Client: The target is a bacterial GIY-YIG domain-containing protein: MYYVYVLKSLKTNRYYIGSTKDIDRRLKEHQSGFSRYTKSRGPWELIYKEEKVTLNEAEKREQFFKTGDGRRVLKKILGQLAS

The starting nanobody, numbered sequentially along its chain, is: QVQLVESGGALVQPGGSLRLSCAASGFGSSINNPRWYRQAPGKEREWVAAILELGSTLTYEDSVKGRFTISRDDARNTVYLQMNSLKPEDTAVYYCAATEQVEYLSKKAPILKVHWGQGTQVTVSS

Here is the predicted structure of the unmutated complex.
């Protein structure tokens, strides 16, 4: 089982979108600062995940969420309205 | 109805200590990722400390490490911020926030809602 996921920084309120087969391990890696990007912008809260059967499906969904249209879809899923 | 209510803010001298409390009510099963923010006059609100559910990790903004301690009492559904060695720069309104997991999607994707308290004033001055 694979996942596409969205994190929100508690510090900056920015989003991070990624995909993985092990969401718990990947989130621990983001919190521990394994990546320079996620270390400097942490701490992170998992705010959304979707299960996918294949890695390709998860990666396609990740790339979609990073587009303008995908961001609008994601906002609707998260229940937040532009104010 | 979900509510977060902060208390314990006061006027204190530099070097002093305070303990803030955040009482939660109306949450279904539990408070997720409880955390503190603060906003000084004329500044943007900034994150201070959090308890992260994954890994049960306590994390702090650099300027408060070693001086502030976040904790929780699940039996009382309350989150605390122990503030020691207070400095004038710590003067701010302190806000508690926490996440409620709300399931609205039939595809098992949880939706998260963040709740905020009204704030408690901490003033550090001679």
């Amino acid at each position: 089982m694979y996942y596409v996921y969205v994190l929100k920084s508690l510090k900056t309120n920015r989003y991070y979108i990624g995909s993985t087969k092990d969401i718990d391990r990947r989130l621990k890696e983001h919190q521990s600062g394994f990546s320079r990007y996620t270390k400097s912008r942490g701490p992170w809260e998992l705010i959304y995940k979707e299960e996918k059967v294949t890695l390709n499906e998860a990666e396609k969904r990740e790339q979609f969420f990073k587009t303008g249209d995908g961001r609008r879809v994601l906002k609707k899923i998260l229940g937040q309205l532009a104010s | 109805q979900v509510q977060l209510v902060e208390s314990g803010g006061a006027l204190v001298q530099p070097g002093g200590s305070l303990r803030l409390s955040c009482a939660a009510s109306g949450f279904g099963s539990s408070i997720n990722n409880p955390r503190w923010y603060r906003q000084a006059p004329g500044k943007e609100r900034e994150w201070v400390a959090a308890i992260l559910e994954l890994g049960s990790t306590l994390t702090y903004e650099d300027s408060v490490k070693g001086r502030f301690t976040i904790s929780r009492d699940d039996a009382r559904n309350t989150v605390y911020l122990q503030m020691n060695s207070l400095k004038p720069e710590d003067t701010a309104v302190y806000y508690c926030a926490a996440t409620e997991q709300v399931e609205y999607l039939s595809k098992k994707a949880p939706i998260l809602k963040v709740h905020w308290g009204q704030g408690t004033q901490v003033t550090v001055s001679s």

Consultant: All structures and binding outcomes here are computed predictions, with no experiment behind them.

Client: In what direction, if any, would Arg35→Asp/Ile111→Gln in the binder move binding?

Consultant: Downward, by prediction. Arg35 in CDR1 rests against target Leu10 and forms a salt bridge with target Glu45, while Ile111 in CDR3 has no stable contact. The variant cannot be placed reliably, possibly because aspartate repels that glutamate.

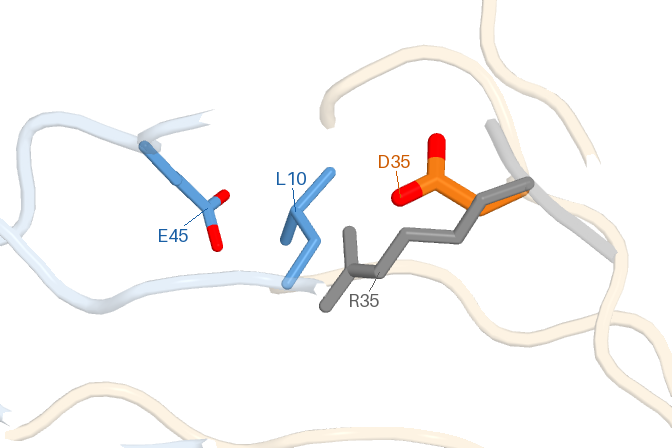
Arg35→Asp is overlaid on the template's pose, old side chain gray and new orange, with target Leu10 and Glu45 in blue. The close-ups each come from a single predicted structure, whose polar contacts are dashed; the discussion ignores those that don't recur across predictions.

Client: Is binding lower or higher after Ala50→Met/Leu52→Gln?

Consultant: Lower, as modelled, with no dependable pose. In the template's CDR2, Ala50 grazes target Leu10, and Leu52 meets target Gln31 and Pro43. Methionine may crowd this patch, or glutamine may be too polar.

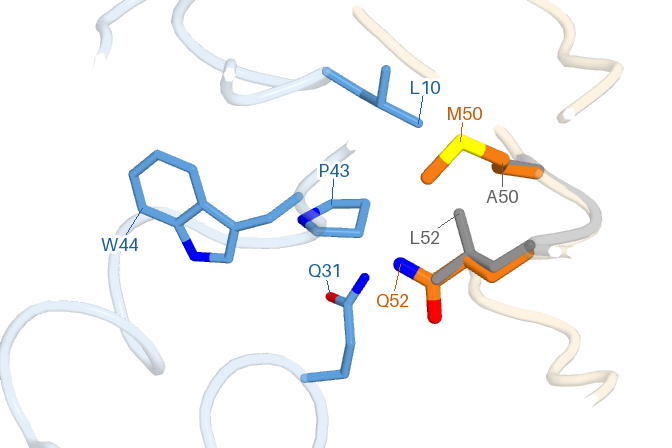
Ala50→Met/Leu52→Gln is overlaid on the template's pose near target Leu10, Gln31 and Pro43.

Client: Tell me what Lys107→Phe/Ala109→Glu does to affinity.

Consultant: It lowers predicted affinity and leaves the placement uncertain. In CDR3, Lys107 has no lasting contact and Ala109 only brushes target Tyr48 and Lys49, so the contacts explain little.

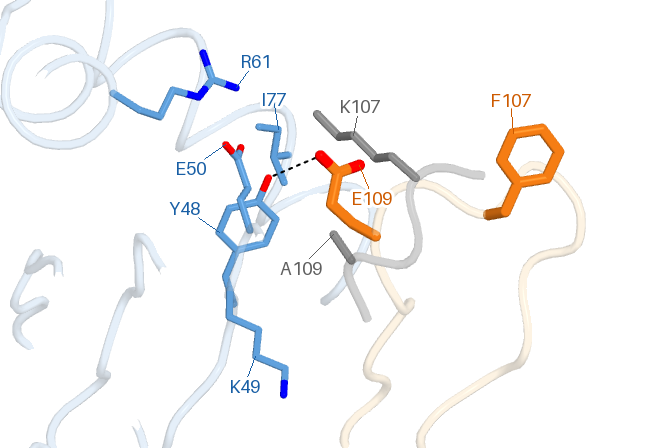
Lys107→Phe/Ala109→Glu appears with target Tyr48, Lys49 and Glu50.

Client: What does Arg35→Gly/Leu112→Pro do to affinity?

Consultant: It reduces computed affinity, and no convincing pose emerges. Glycine cannot bridge to target Glu45, and proline may distort CDR3 where Leu112 lies against target Ile47. Either could be responsible.

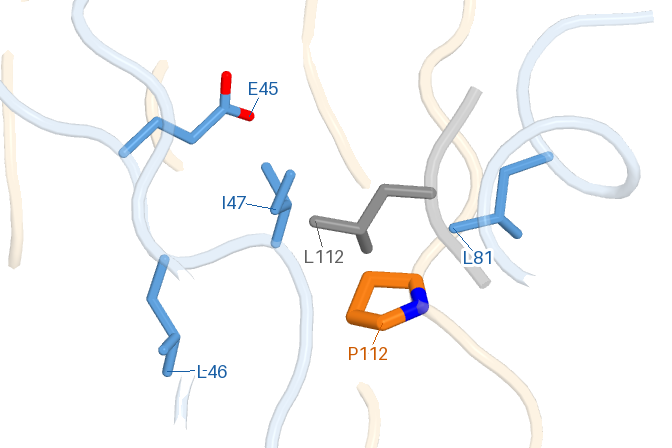
Leu112→Pro appears with target Glu45, Leu46 and Ile47.

Client: Determine whether binding rises after Asn33→His/Leu54→Ile.

Consultant: No, predicted binding falls. In the template, Asn33 of CDR1 hydrogen-bonds to target Glu45, and Leu54 of CDR2 touches target Leu27 and Lys28. The new shapes may fit poorly, but there is no trustworthy pose to check.

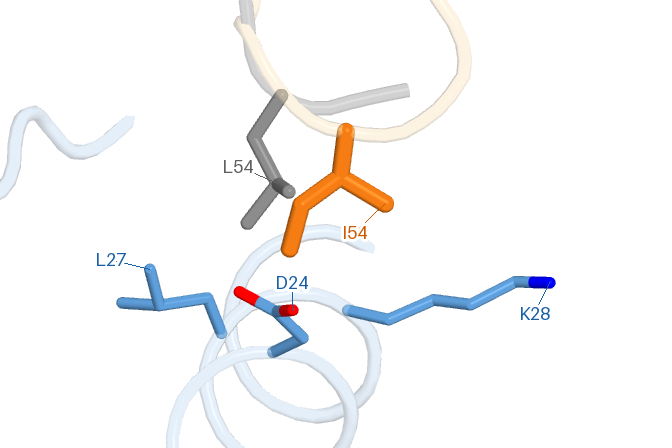
Leu54→Ile appears with target Asp24, Leu27 and Lys28.

Client: Which way, if any, would Arg35→Asn/Thr59→Ile move binding?

Consultant: Downward, by prediction, with the pose unresolved. Asparagine lacks arginine's charge and reach toward target Glu45, though replacing Thr59, which sits in CDR2 against target Pro43, could also contribute.

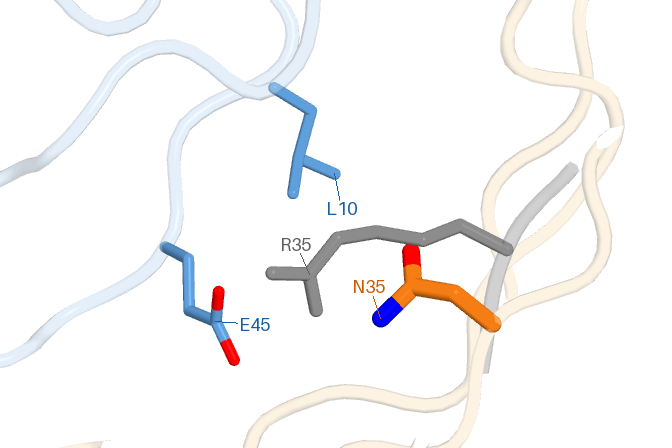
Arg35→Asn appears with target Leu10 and Glu45.

Client: Is binding lower or higher after Arg35→Lys/Leu52→Tyr?

Consultant: Lower, as computed, again without a reliable placement. Lysine keeps the charge but lacks arginine's forked hydrogen-bonding group for target Glu45. Alternatively, tyrosine may be too bulky beside target Gln31 and Pro43.

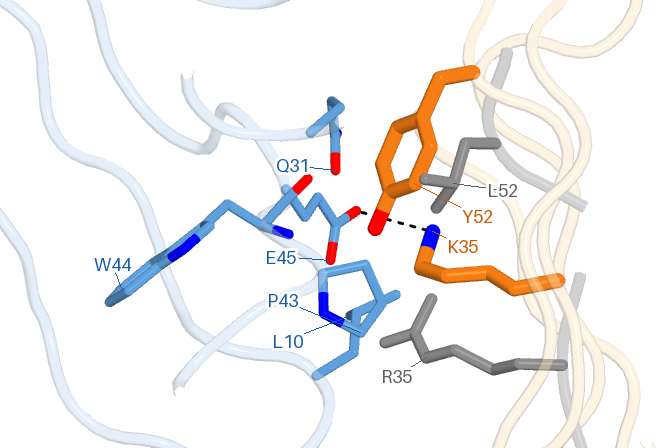
Arg35→Lys/Leu52→Tyr appears with target Leu10, Gln31, Pro43 and Glu45.

Client: Tell me what Leu54→Gly/Lys107→Arg does to affinity.

Consultant: It raises predicted affinity, and this variant becomes the template. Neither new residue holds a contact, and position 54 gives up target Leu27 and Lys28. However, binder Leu52 shifts from target Gln31 to target Leu10, while binder Glu53 gains a hydrogen bond to that glutamine. Glycine may let CDR2 settle differently, but its effect cannot be separated from arginine's.

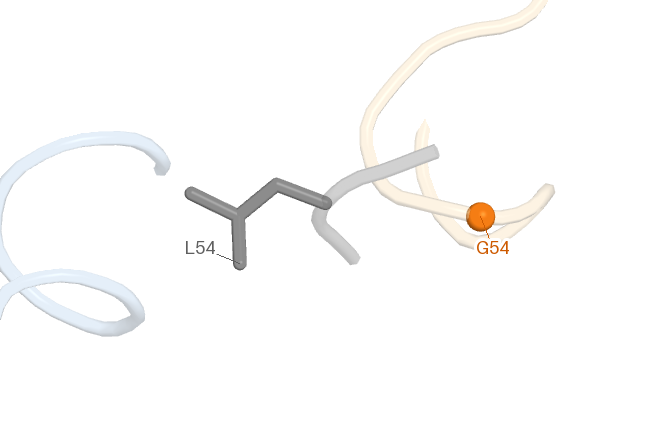
Leu54→Gly is shown with the earlier binder overlaid on the new pose and no target residue close enough to draw.

Client: What does Lys108→Glu/Ile111→Thr do to affinity?

Consultant: It leaves predicted affinity about the same, so the template stays. Position 108 in CDR3 skims target Lys49, and now Glu50 too. Threonine keeps the contact Ile111 makes with target Leu81 in this template, while binder Leu52 loses target Leu10. Neither original side chain seems essential.

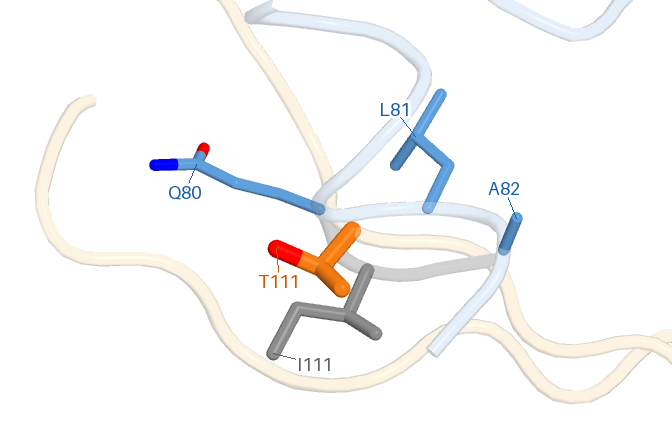
Ile111→Thr appears with target Gln80, Leu81 and Ala82.

Client: Determine whether binding rises after Arg35→Glu/Pro110→Ala.

Consultant: No, modelled binding falls, with no credible pose. Pro110 in CDR3 has no regular partner, so the likelier cause is a negative charge facing target Glu45 in place of the salt bridge.

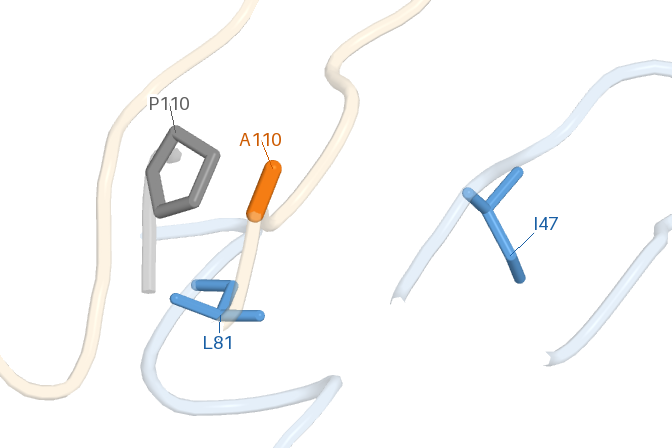
Pro110→Ala is overlaid on the template's pose near target Ile47 and Leu81.

Client: In what direction would Tyr104→Glu/Lys113→Met move binding?

Consultant: Downward, by prediction, and the placement becomes doubtful. In the template's CDR3, Tyr104 has no persistent contact and Lys113 just grazes target Ala82, which leaves the drop unexplained.

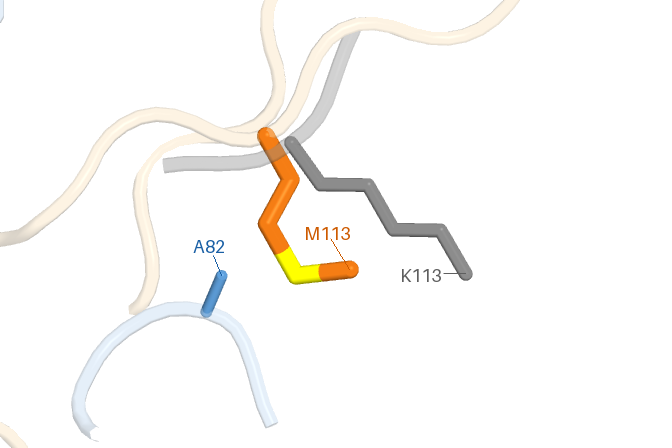
Lys113→Met appears with target Ala82.

Client: Is binding lower or higher after Thr99→Leu/Tyr104→Asn?

Consultant: Lower, as modelled. Leu99 in CDR3 still touches target Glu45 but lacks the hydroxyl that hydrogen-bonds to it. Binder Glu53 also loses its bond to target Gln31, while position 104 stays unengaged. The missing polar contacts may contribute.

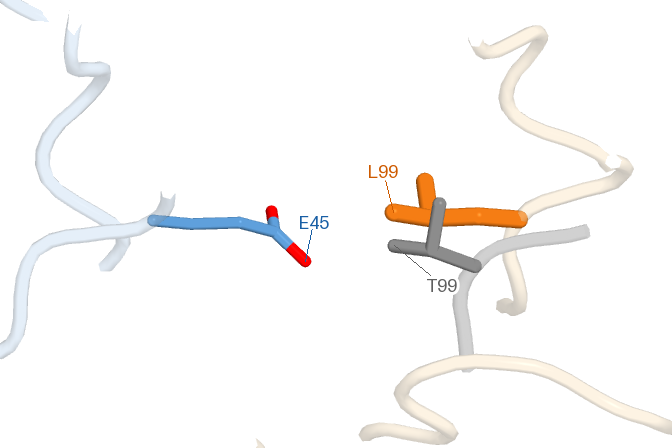
Thr99→Leu appears with target Glu45.

Client: Tell me what Thr59→Trp/Ile111→Tyr does to affinity.

Consultant: It leaves expected affinity essentially unchanged, and the template stands. Trp59 keeps target Pro43 and adds Gln31. Tyr111 keeps target Leu81, hydrogen-bonds to its backbone and reaches target Ala82. Binder Leu52 and Leu112 gain target Pro43 and Glu45, respectively. These gains may offset the hydrogen bonds lost from binder Glu53 and Thr99.

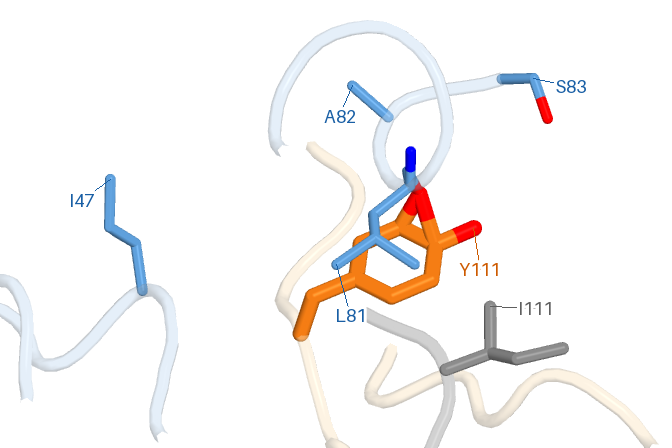
Ile111→Tyr appears near target Leu81 and Ala82, with the earlier binder overlaid on the new pose.

Client: What does Leu52→Thr/Pro110→Asn do to affinity?

Consultant: It reduces predicted affinity. The shorter Thr52 hardly reaches target Leu10, and binder Asn33, Glu53 and Thr99 lose their hydrogen bonds. That apparently outweighs the gains in CDR3, where Asn110 and Lys108 form backbone hydrogen bonds with target Lys49 and Glu51, and binder Tyr104 and Ile111 meet target Ile77 and Leu78.

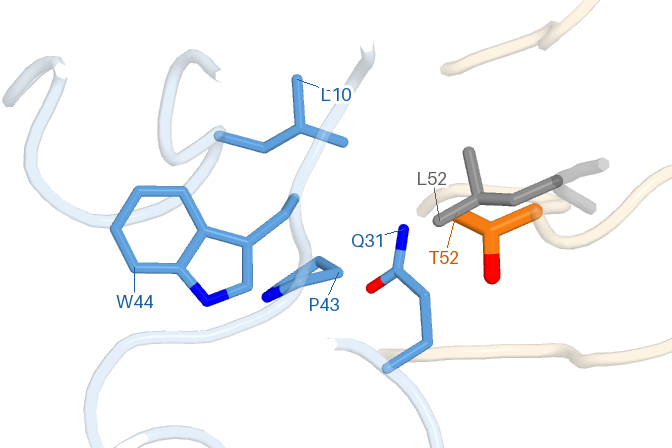
Leu52→Thr appears with target Leu10, Gln31 and Pro43.

Client: Determine whether binding rises after Ala109→Ile/Pro110→Ser.

Consultant: Yes, predicted binding rises greatly, making this the template. Neither old residue has a stable contact in the previous template. Now Ile109 lies against target Tyr48 and Glu50, while Ser110 touches target Lys49 and pairs with it backbone to backbone. Binder Lys108 and Leu112 likewise pair with target Glu51 and Ile47, and Leu112 adds target Glu45. Binder Asn33 and Glu53 lose their hydrogen bonds, and Arg35 leaves target Leu10.

Proline has no backbone NH to donate, so removing it plausibly lets CDR3 align with the target's strand. Yet the Ala110 and Asn110 variants fare worse, so the accompanying substitution or the choice of replacement probably matters too.

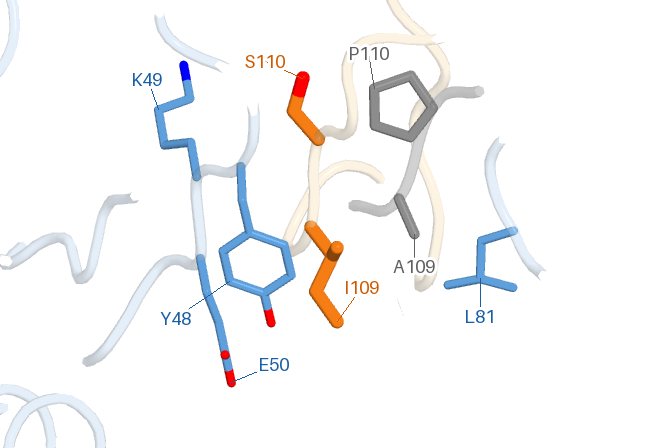
Ala109→Ile/Pro110→Ser appears with target Tyr48, Lys49 and Glu50.

Client: Which way, if any, would Lys108→Gly/Leu112→Tyr move binding?

Consultant: Neither way; predicted binding stays put, as does the template. Both backbone bonds, to target Glu51 and Ile47, survive, suggesting they depend little on these side chains. Tyr112 still touches target Leu46 and Ile47 but loses Glu45, while binder Arg35 and Glu53 regain target Leu10 and Gln31.

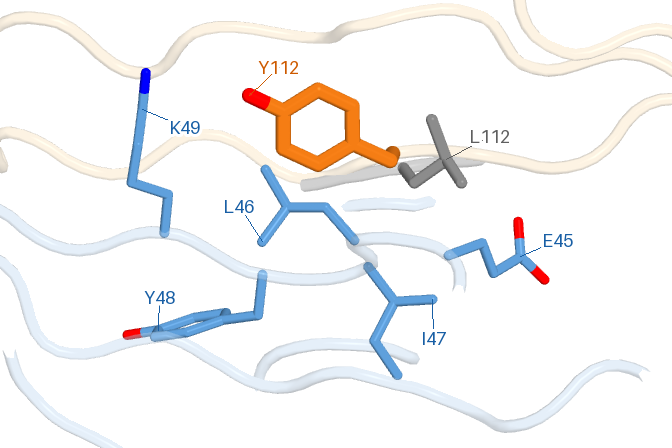
Leu112→Tyr appears with target Glu45, Leu46 and Ile47.

Client: Is binding lower or higher after Thr57→Ile/Leu112→Tyr?

Consultant: Neither; it is essentially the same as modelled, so neither substitution is kept. Ile57 in CDR2 newly reaches target Gln31, and Tyr112 trades target Glu45 for Tyr48 while keeping its backbone bond. Binder Arg35, Glu53 and Ile111 add target Leu10, Lys28 and Leu78, respectively, without evident benefit.

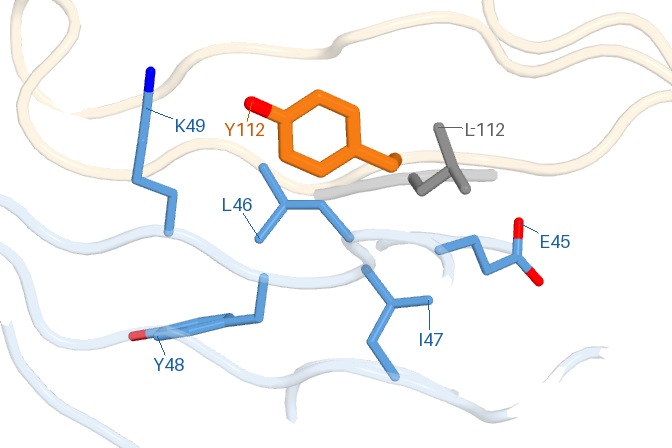
Leu112→Tyr appears with target Leu46, Ile47 and Tyr48.

Client: Tell me what Gly55→Asn/Glu103→Tyr does to affinity.

Consultant: It leaves computed affinity about level, and the template holds. Neither position 55 in CDR2 nor 103 in CDR3 engages the target steadily, before or after, which probably explains the tolerance.

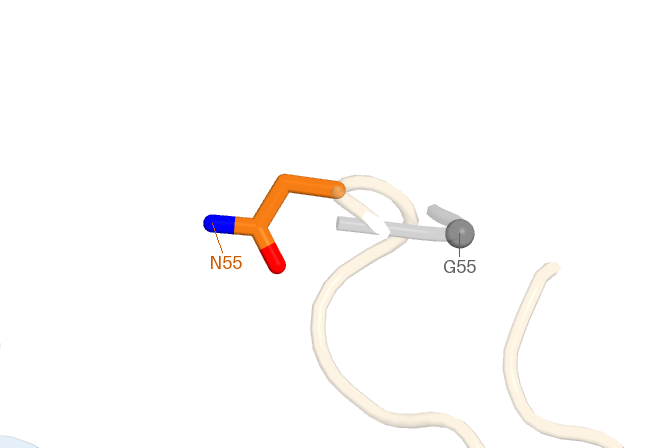
Gly55→Asn is shown with no target residue close enough to draw.

Client: Which design is best overall?

Consultant: The one carrying Leu54→Gly/Lys107→Arg/Ala109→Ile/Pro110→Ser. It is predicted to bind far better than the start, with moderate confidence in its interface.

Its sequence is: QVQLVESGGALVQPGGSLRLSCAASGFGSSINNPRWYRQAPGKEREWVAAILEGGSTLTYEDSVKGRFTISRDDARNTVYLQMNSLKPEDTAVYYCAATEQVEYLSRKISILKVHWGQGTQVTVSS

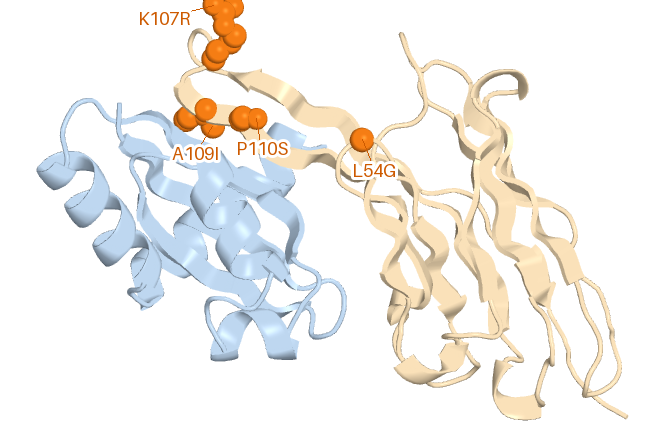
The final complex shows the target in pale blue, the binder in pale orange and the substituted side chains as orange spheres.

Client: What does this target want from a binder?

Consultant: The predictions favor a CDR3 whose backbone at 108, 110 and 112 pairs with the target's strand at Glu51, Lys49 and Ile47. They favor hydrophobic Ile109 together with small Ser110, while glycine at 108 and tyrosine at 112 are tolerated. Binder Tyr104, Ile111 and Lys113 cover the end of the target's helix, around Leu81 and Ala82.

They also favor keeping Arg35 for its salt bridge to target Glu45, with framework Trp47, aliphatic Leu52 and Thr59 over the nonpolar patch at target Leu10 and Pro43. Every variant replacing Arg35, Leu52 or Tyr104 fares worse, although each carries a second substitution. The predictions argue against changing those three, placing proline in the pairing stretch, or adding bulk merely to make more contacts.